The target is a FLYWCH-type domain-containing protein from Caenorhabditis.

Target sequence: MPKRVFKPIYAHEGFNLRTVQTLASGDELLHCTQRKTAVKCNALGRRAADGSISILKPHSGHSADDEVAMAKMARIEIKERAQSSGAAPKKILNEMKLKYGARPVTIAGSTSTLGRLISRQRDNKCRVADTVNEANFSKKKRSAKHKSNS

Starting minibinder: SEGAIADIYEYYDNDDVDDAIRLFRSMSDDDKREVRNNFIDDYLILKRHGDVSEKQIRLIRGIQ

Backbone model:
């Protein structure tokens, strides 16, 4: 499985870290999820096979918040569960509250907001197909297929 | 993109190291300095731990 399709994200000490590559040791190299944003946090982590994370460069430009970090984890898993099962949104949200805590799930969104997120994830297959069809319909007005040498 | 570092990571994360180096060479001196500081610092830390990858070595050689 190509890892770049689903790059794991972790919560650690109130921050979020994303796997970017496998190191020579076999450990995962981690970047703060804010490295590529306007924050430009250069935090660098390493995740061992046992799941422990060590910080090689500290976070900067933003503050730790355990509940916000877990909210991001909860939101990611809500999307995954929405696509992998037909479970009722309430059941998914209750499972996430058990796993991540009630406050992180509330930070991730209100019940109605997260319910819409679940519905949108499930509708994206249809919407992506409809968008492609609409793009093809509109595309009939585009110039001939661009043959750029670049 | 949001800046020089993010632009380099667009290629580097996808293992397009040669393209990352080519982009680096087209950057302003200030942007080159920012990119160097980001990648060389990480490289030196990982080298101390004996844990650099061939991809990192290739990038560092191209942006030194």
């Amino acid at each position: 499985m190509p890892k770049r399709v689903f790059k794991p994200i972790y919560a650690h000490e109130g921050f979020n870290l994303r796997t970017v590559q496998t190191l020579a040791s076999g450990d995962e190299l981690l970047h703060c999820t804010q490295r590529k944003t306007a924050v430009k946090c250069n935090a660098l982590g390493r995740r061992a096979a046992d799941g422990s994370i060590s910080i090689l460069k500290p976070h900067s430009g933003h503050s730790a918040d355990d509940e916000v970090a877990m909210a991001k984890m909860a939101r990611i898993e809500i999307k995954e569960r929405a696509q992998s099962s037909g479970a009722a949104p309430k059941k998914i949200l209750n499972e996430m509250k058990l796993k991540y805590g009630a406050r992180p799930v509330t930070i991730a969104g209100s019940t109605s907001t997260l319910g819409r997120l679940i519905s949108r994830q499930r509708d994206n297959k249809c919407r992506v197909a409809d968008t492609v069809n609409e793009a093809n319909f509109s595309k009939k007005k585009r110039s001939a297929k661009h043959k750029s040498n670049s | 993109s949001e800046g020089a570092i993010a632009d380099i990571y667009e290629y580097y994360d996808n293992d397009d190291v040669d393209d990352a180096i080519r982009l680096f060479r087209s950057m302003s001196d200030d942007d080159k300095r920012e990119v160097r500081n980001n990648f060389i610092d990480d490289y030196l830390i990982l080298k101390r731990h004996g844990d650099v990858s061939e991809k990192q070595i290739r990038l560092i050689r191209g942006i030194q």

All the structures and outcomes described here were computed, and none was measured in an experiment.

The first mutant carried D13S, in the binder's first helix, where D13 had formed a salt bridge with target K36. It was predicted to bind much more tightly and became the best design so far. S13 lay against target V20 and made a backbone hydrogen bond with K7. Binder E10 took over the bridge to K36 and, along with D7, reached target P2, although binder A6 and Y9 each gave up a contact. The small serine probably let the helix settle closer while a neighbour looked after the lysine.

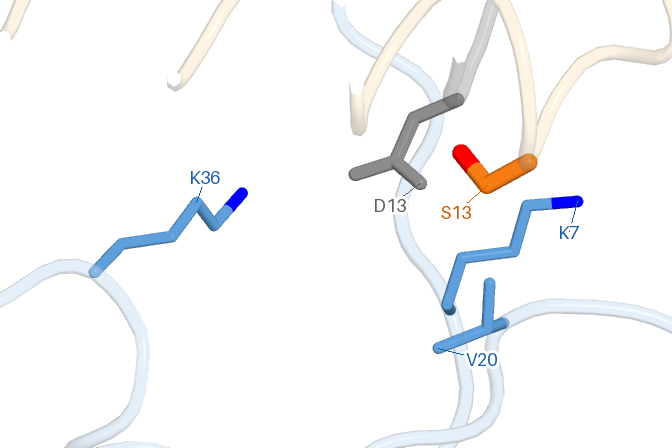
D13S with target K7, V20 and K36, showing the old side chain in gray, the new one in orange and target residues in blue. Each close-up shows one of several predicted models, with close polar atoms joined by dashes; a bond that most other predictions lack is treated as absent in the text.

E10Q then removed the charge from that neighbour, which had touched target P2, hydrogen-bonded to the V5 backbone and paired with K36. The result was a predicted gain, and the edit was kept. Q10 stayed against P2 and held K36 through a hydrogen bond, while the bond to V5 disappeared. A neutral amide seemed to be enough for this lysine, though the contacts do not explain why it did better.

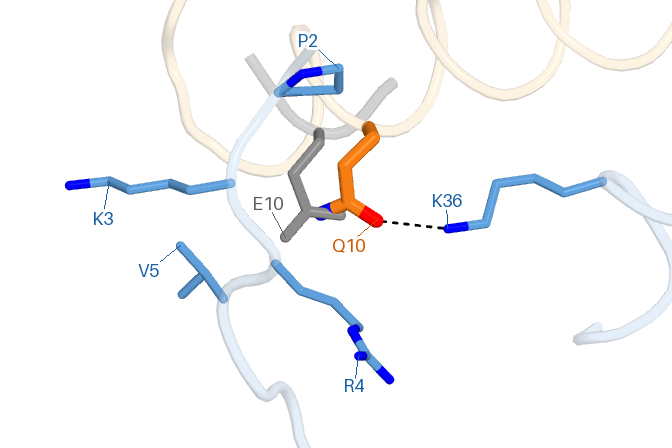
E10Q beside target P2, K3, R4, V5 and K36.

D51L changed the loop after the binder's third helix. D51 had rested against target L23 and S25, hydrogen-bonded to the A24 and S25 backbone and the S25 side chain, and formed a salt bridge with R46, despite the like charge of D27 nearby. Predicted binding was much weaker. L51 touched only R46. Leucine is close to aspartate in shape but cannot accept hydrogen bonds, so it presumably left the target's loop without a polar partner.

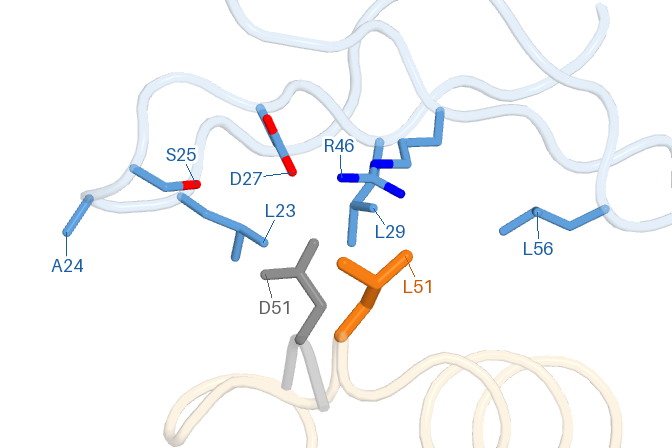
D51L among target L23, A24, S25, D27, L29, R46 and L56.

Back in the first helix, N14T replaced an asparagine that hydrogen-bonded to the backbone of target K3 and leaned on V5. This brought a large predicted loss. T14 found no lasting partner, and binder D7 and Q10 both let go of target P2. The shorter, branched threonine probably could not reach the backbone that asparagine had held, loosening the grip on the target's N-terminal segment.

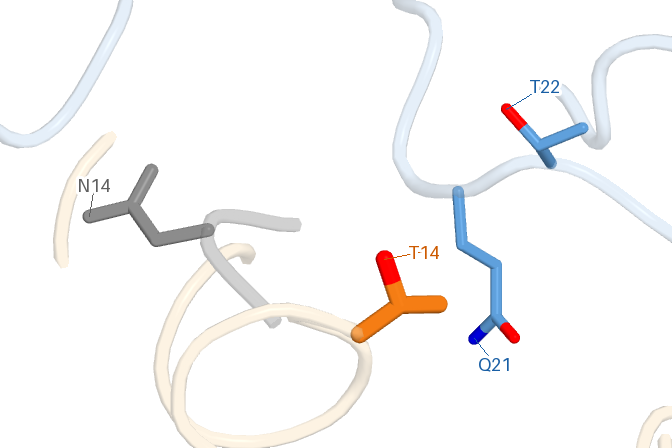
N14T with target Q21 and T22, the old binder laid onto the new pose.

H49D put an acid in the third helix, where the histidine had only grazed target R46 and L56. The mutant was predicted to bind far more weakly, even though D49 formed a salt bridge with R46. Binder Q10 lost its bond to target K36, and Y11 came away from M1. The new acid may have competed with binder D51 for the arginine, or crowded negative charge near target D27.

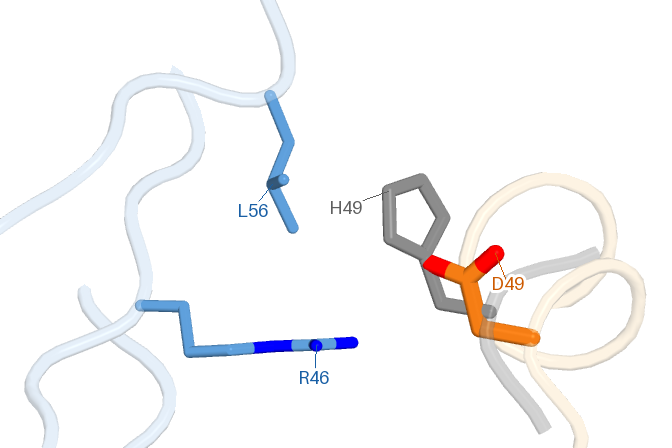
H49D next to target R46 and L56.

Y11M altered a first-helix tyrosine that lay across target M1 and P2 and hydrogen-bonded to the M1 backbone. Predicted binding fell sharply, and the mutant could not be placed reliably on the target. There were therefore no new contacts to interpret, but a flexible methionine may be a poor substitute for a flat ring against proline.

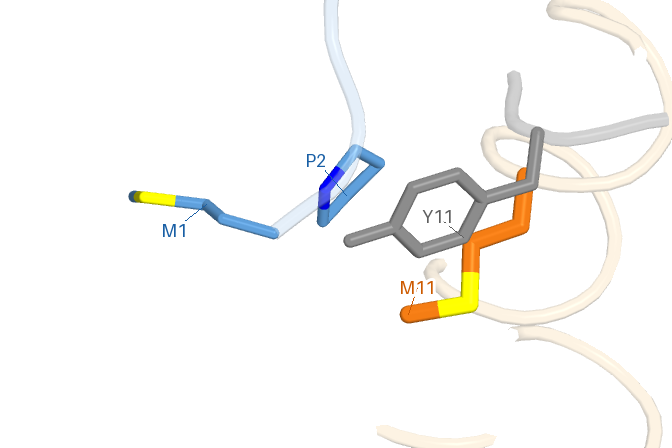
Y11M with target M1 and P2.

Y11F removed just the hydroxyl from the same tyrosine, with its contacts to target M1 and P2. Predicted binding was essentially unchanged, and the best design so far kept Y11. F11 still met P2 but no longer engaged M1. That suggested that the ring against the proline mattered more than the hydrogen bond.

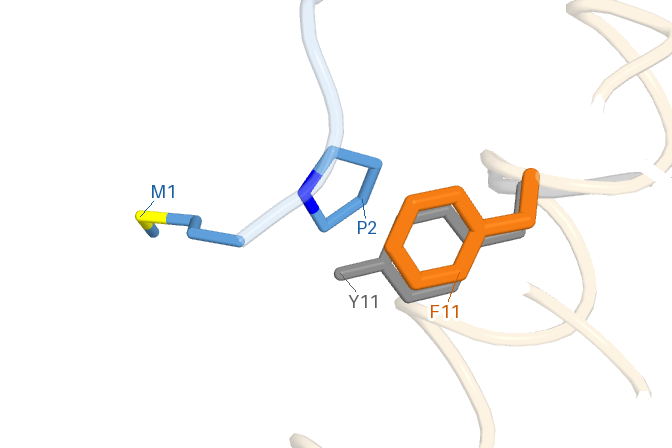
Y11F with target M1 and P2.

Y11R offered target M1 and P2 a long, positively charged side chain in place of the tyrosine they had touched. The predicted loss was large, and no trustworthy binding arrangement emerged. Like methionine, arginine lacks the aromatic ring, and its charge may also be unwelcome beside a segment rich in lysine and arginine.

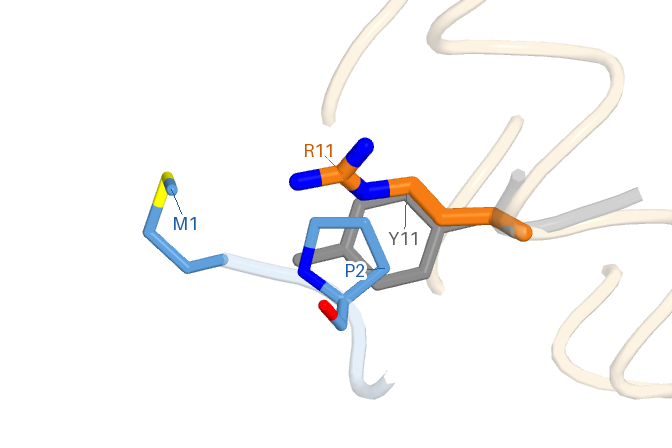
Y11R near target M1 and P2, the mutant laid onto the earlier design's pose.

S53E lengthened and charged a binder loop residue that had been in only faint contact with target T22 and A24. This mutant was predicted to bind much more weakly. E53 did reach L23 and hydrogen-bond to the A24 backbone, but binder Q10 lost its bond to K36, and Y12 changed how it met Q21. The local gain may have come at the cost of the first helix's seating, though the contacts offer no firm explanation.

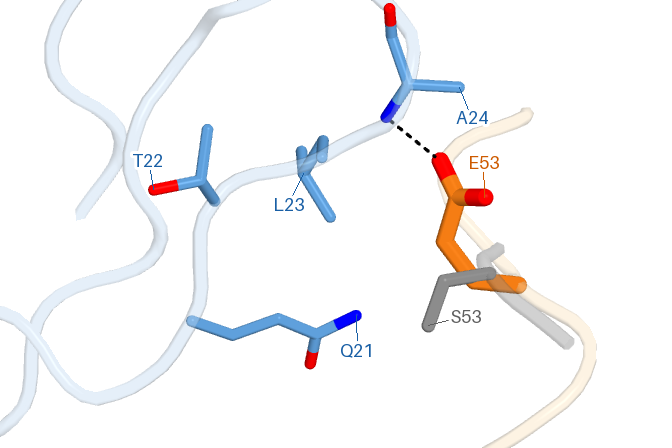
S53E alongside target Q21, T22, L23 and A24.

Q10P placed proline in the first helix, where the glutamine had touched target P2 and hydrogen-bonded to K36. A large predicted loss followed. P10 made no persistent contact, and binder D7, Y9 and Y11 lost their hold on target P2, R35 and M1, respectively. Proline has no polar side chain for the lysine and no backbone NH for the helix, so it likely disturbed its neighbours as well.

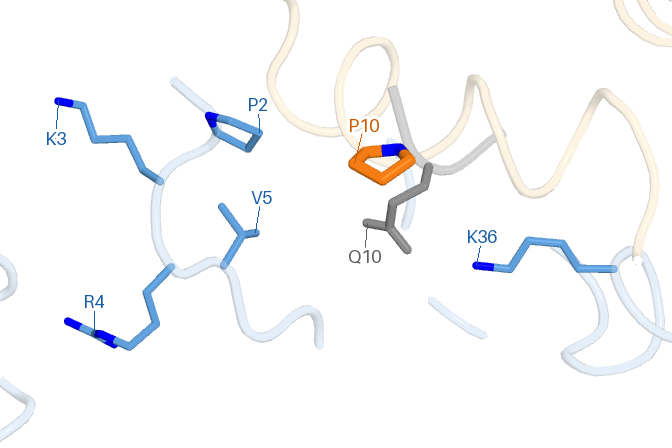
Q10P beside target P2, K3, R4, V5 and K36.

D51I returned to the loop aspartate that hydrogen-bonded to target A24 and S25 and paired with R46. Binding was predicted to be far weaker. Like leucine, I51 touched R46 alone and no longer met L23, A24 or S25. Two differently branched hydrophobic residues had now behaved alike, which pointed to the missing polar group as the cause.

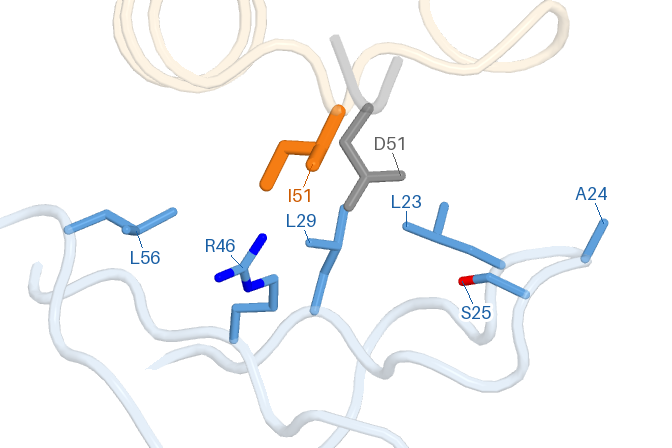
D51I among target L23, A24, S25, L29, R46 and L56.

D42I changed a third-helix aspartate that formed salt bridges with target R35 and K57 while resting against L44. Predicted binding dropped steeply, and no dependable complex was obtained. Isoleucine might have suited L44, but it probably left the two basic side chains without the negative charge that had sat between them.

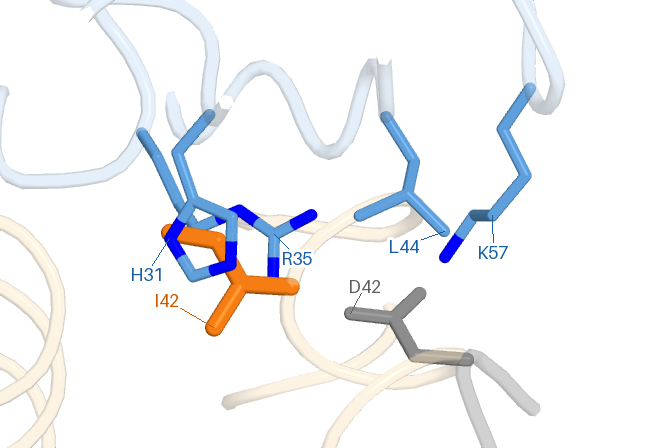
D42I with target H31, R35, L44 and K57, the mutant laid onto the earlier design's pose.

One helical turn earlier, N38S shortened an asparagine that hydrogen-bonded to target N42. This made no appreciable difference to predicted binding, and the edit was not adopted. S38 only brushed target R35 and N42, so the asparagine's hydrogen bond appeared to contribute little.

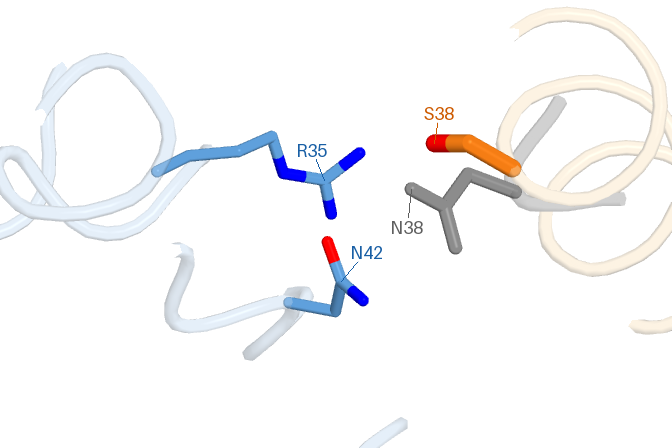
N38S near target R35 and N42.

D51E added a methylene to the aspartate that engaged target L23, A24, S25 and R46. The mutant was predicted to bind more tightly and became the best design so far, now carrying D13S, E10Q and D51E. E51 kept the hydrogen bonds to A24 and S25 and the contact with L23, and added a bond between its own backbone and that of A24. It lay against R46 without the salt bridge and remained near D27. Taken with leucine and isoleucine, this suggested that hydrogen bonding to the target's loop counted for more than the charge pair, and that the longer side chain allowed a better fit.

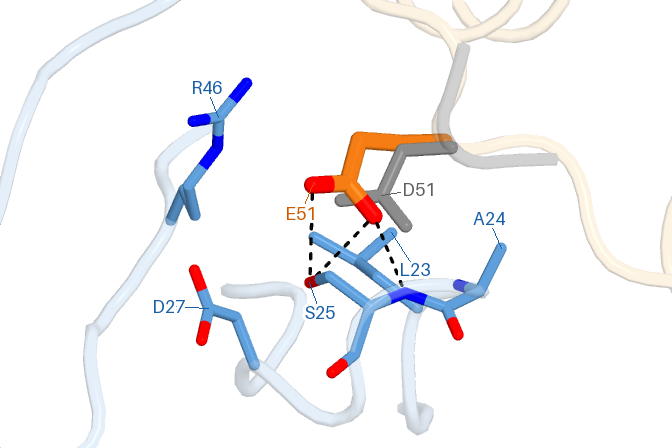
D51E among target L23, A24, S25, D27 and R46.

D42Y put an aromatic ring in place of the aspartate that bridged target R35 and K57 beside L44. The predicted loss was large, and the mutant's position on the target was too uncertain to read contacts from. Tyrosine is bulky and can hydrogen-bond, but it shares isoleucine's lack of charge, which again implied that this basic site wanted an acid.

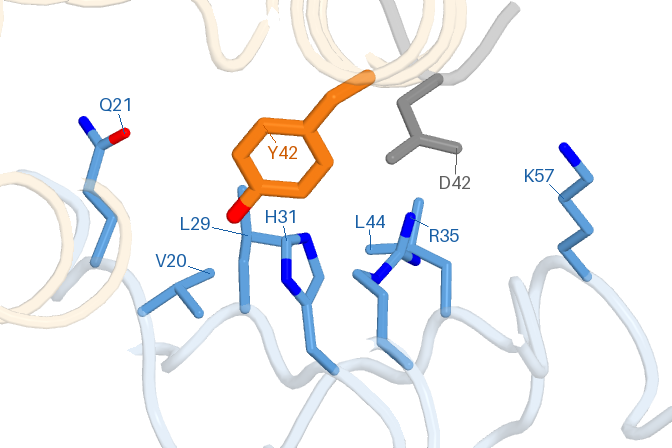
D42Y with target V20, Q21, L29, H31, R35, L44 and K57.

Q10P was also made in the design carrying E51, where Q10 still touched target P2 and hydrogen-bonded to K36. It was predicted to bind much more weakly. The binder moved on the target, P10 had no stable partner, and binder D7 and Y11 left P2 while Y12 lost its backbone bond to Q21. As before, a distorted helix and the missing amide were the likely causes.

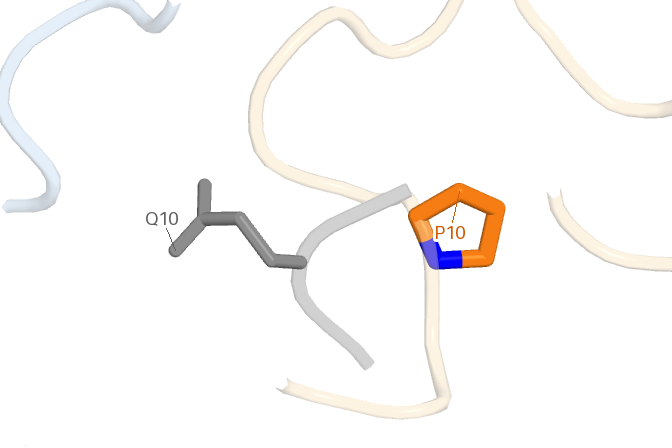
Q10P with the old binder laid onto the new pose, and no target residue close enough to be drawn.

The best design overall combined D13S, E10Q and D51E. It was predicted to bind much more tightly than the starting minibinder, and its interface was modelled with confidence.

Final sequence: SEGAIADIYQYYSNDDVDDAIRLFRSMSDDDKREVRNNFIDDYLILKRHGEVSEKQIRLIRGIQ

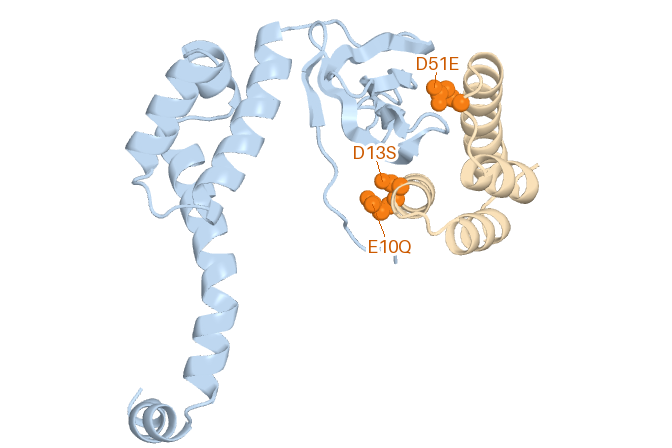
The whole final complex, with the target in pale blue, the binder in pale orange and the side chains that differ from the start as orange spheres.

For this target, the predictions favor a binder whose intact first helix holds the N-terminal segment and nearby K36. That means an aromatic ring at binder position 11 against target P2, glutamine at 10 for K36, a small serine at 13 beside V20, and asparagine at 14 to reach the K3 backbone. In the third helix they favor aspartate at 42, between target R35 and K57. In the loop that follows they favor an acid at 51, preferably glutamate, that can hydrogen-bond to target A24 and S25.

Binder Y9, I45 and L46 supplied further packing in the final model, and E34 and D41 paired with target K40 and K57, but none was edited, so their importance remains untested. Binder position 38 tolerated serine.

The predictions argue against proline at binder position 10, methionine or arginine at 11, threonine at 14, and hydrophobic replacements for the acids at 42 and 51. They also discourage extra acids at 49 and 53. Each made a plausible new contact yet brought a large predicted loss, so a new salt bridge or hydrogen bond is best judged together with what happens across the rest of the interface.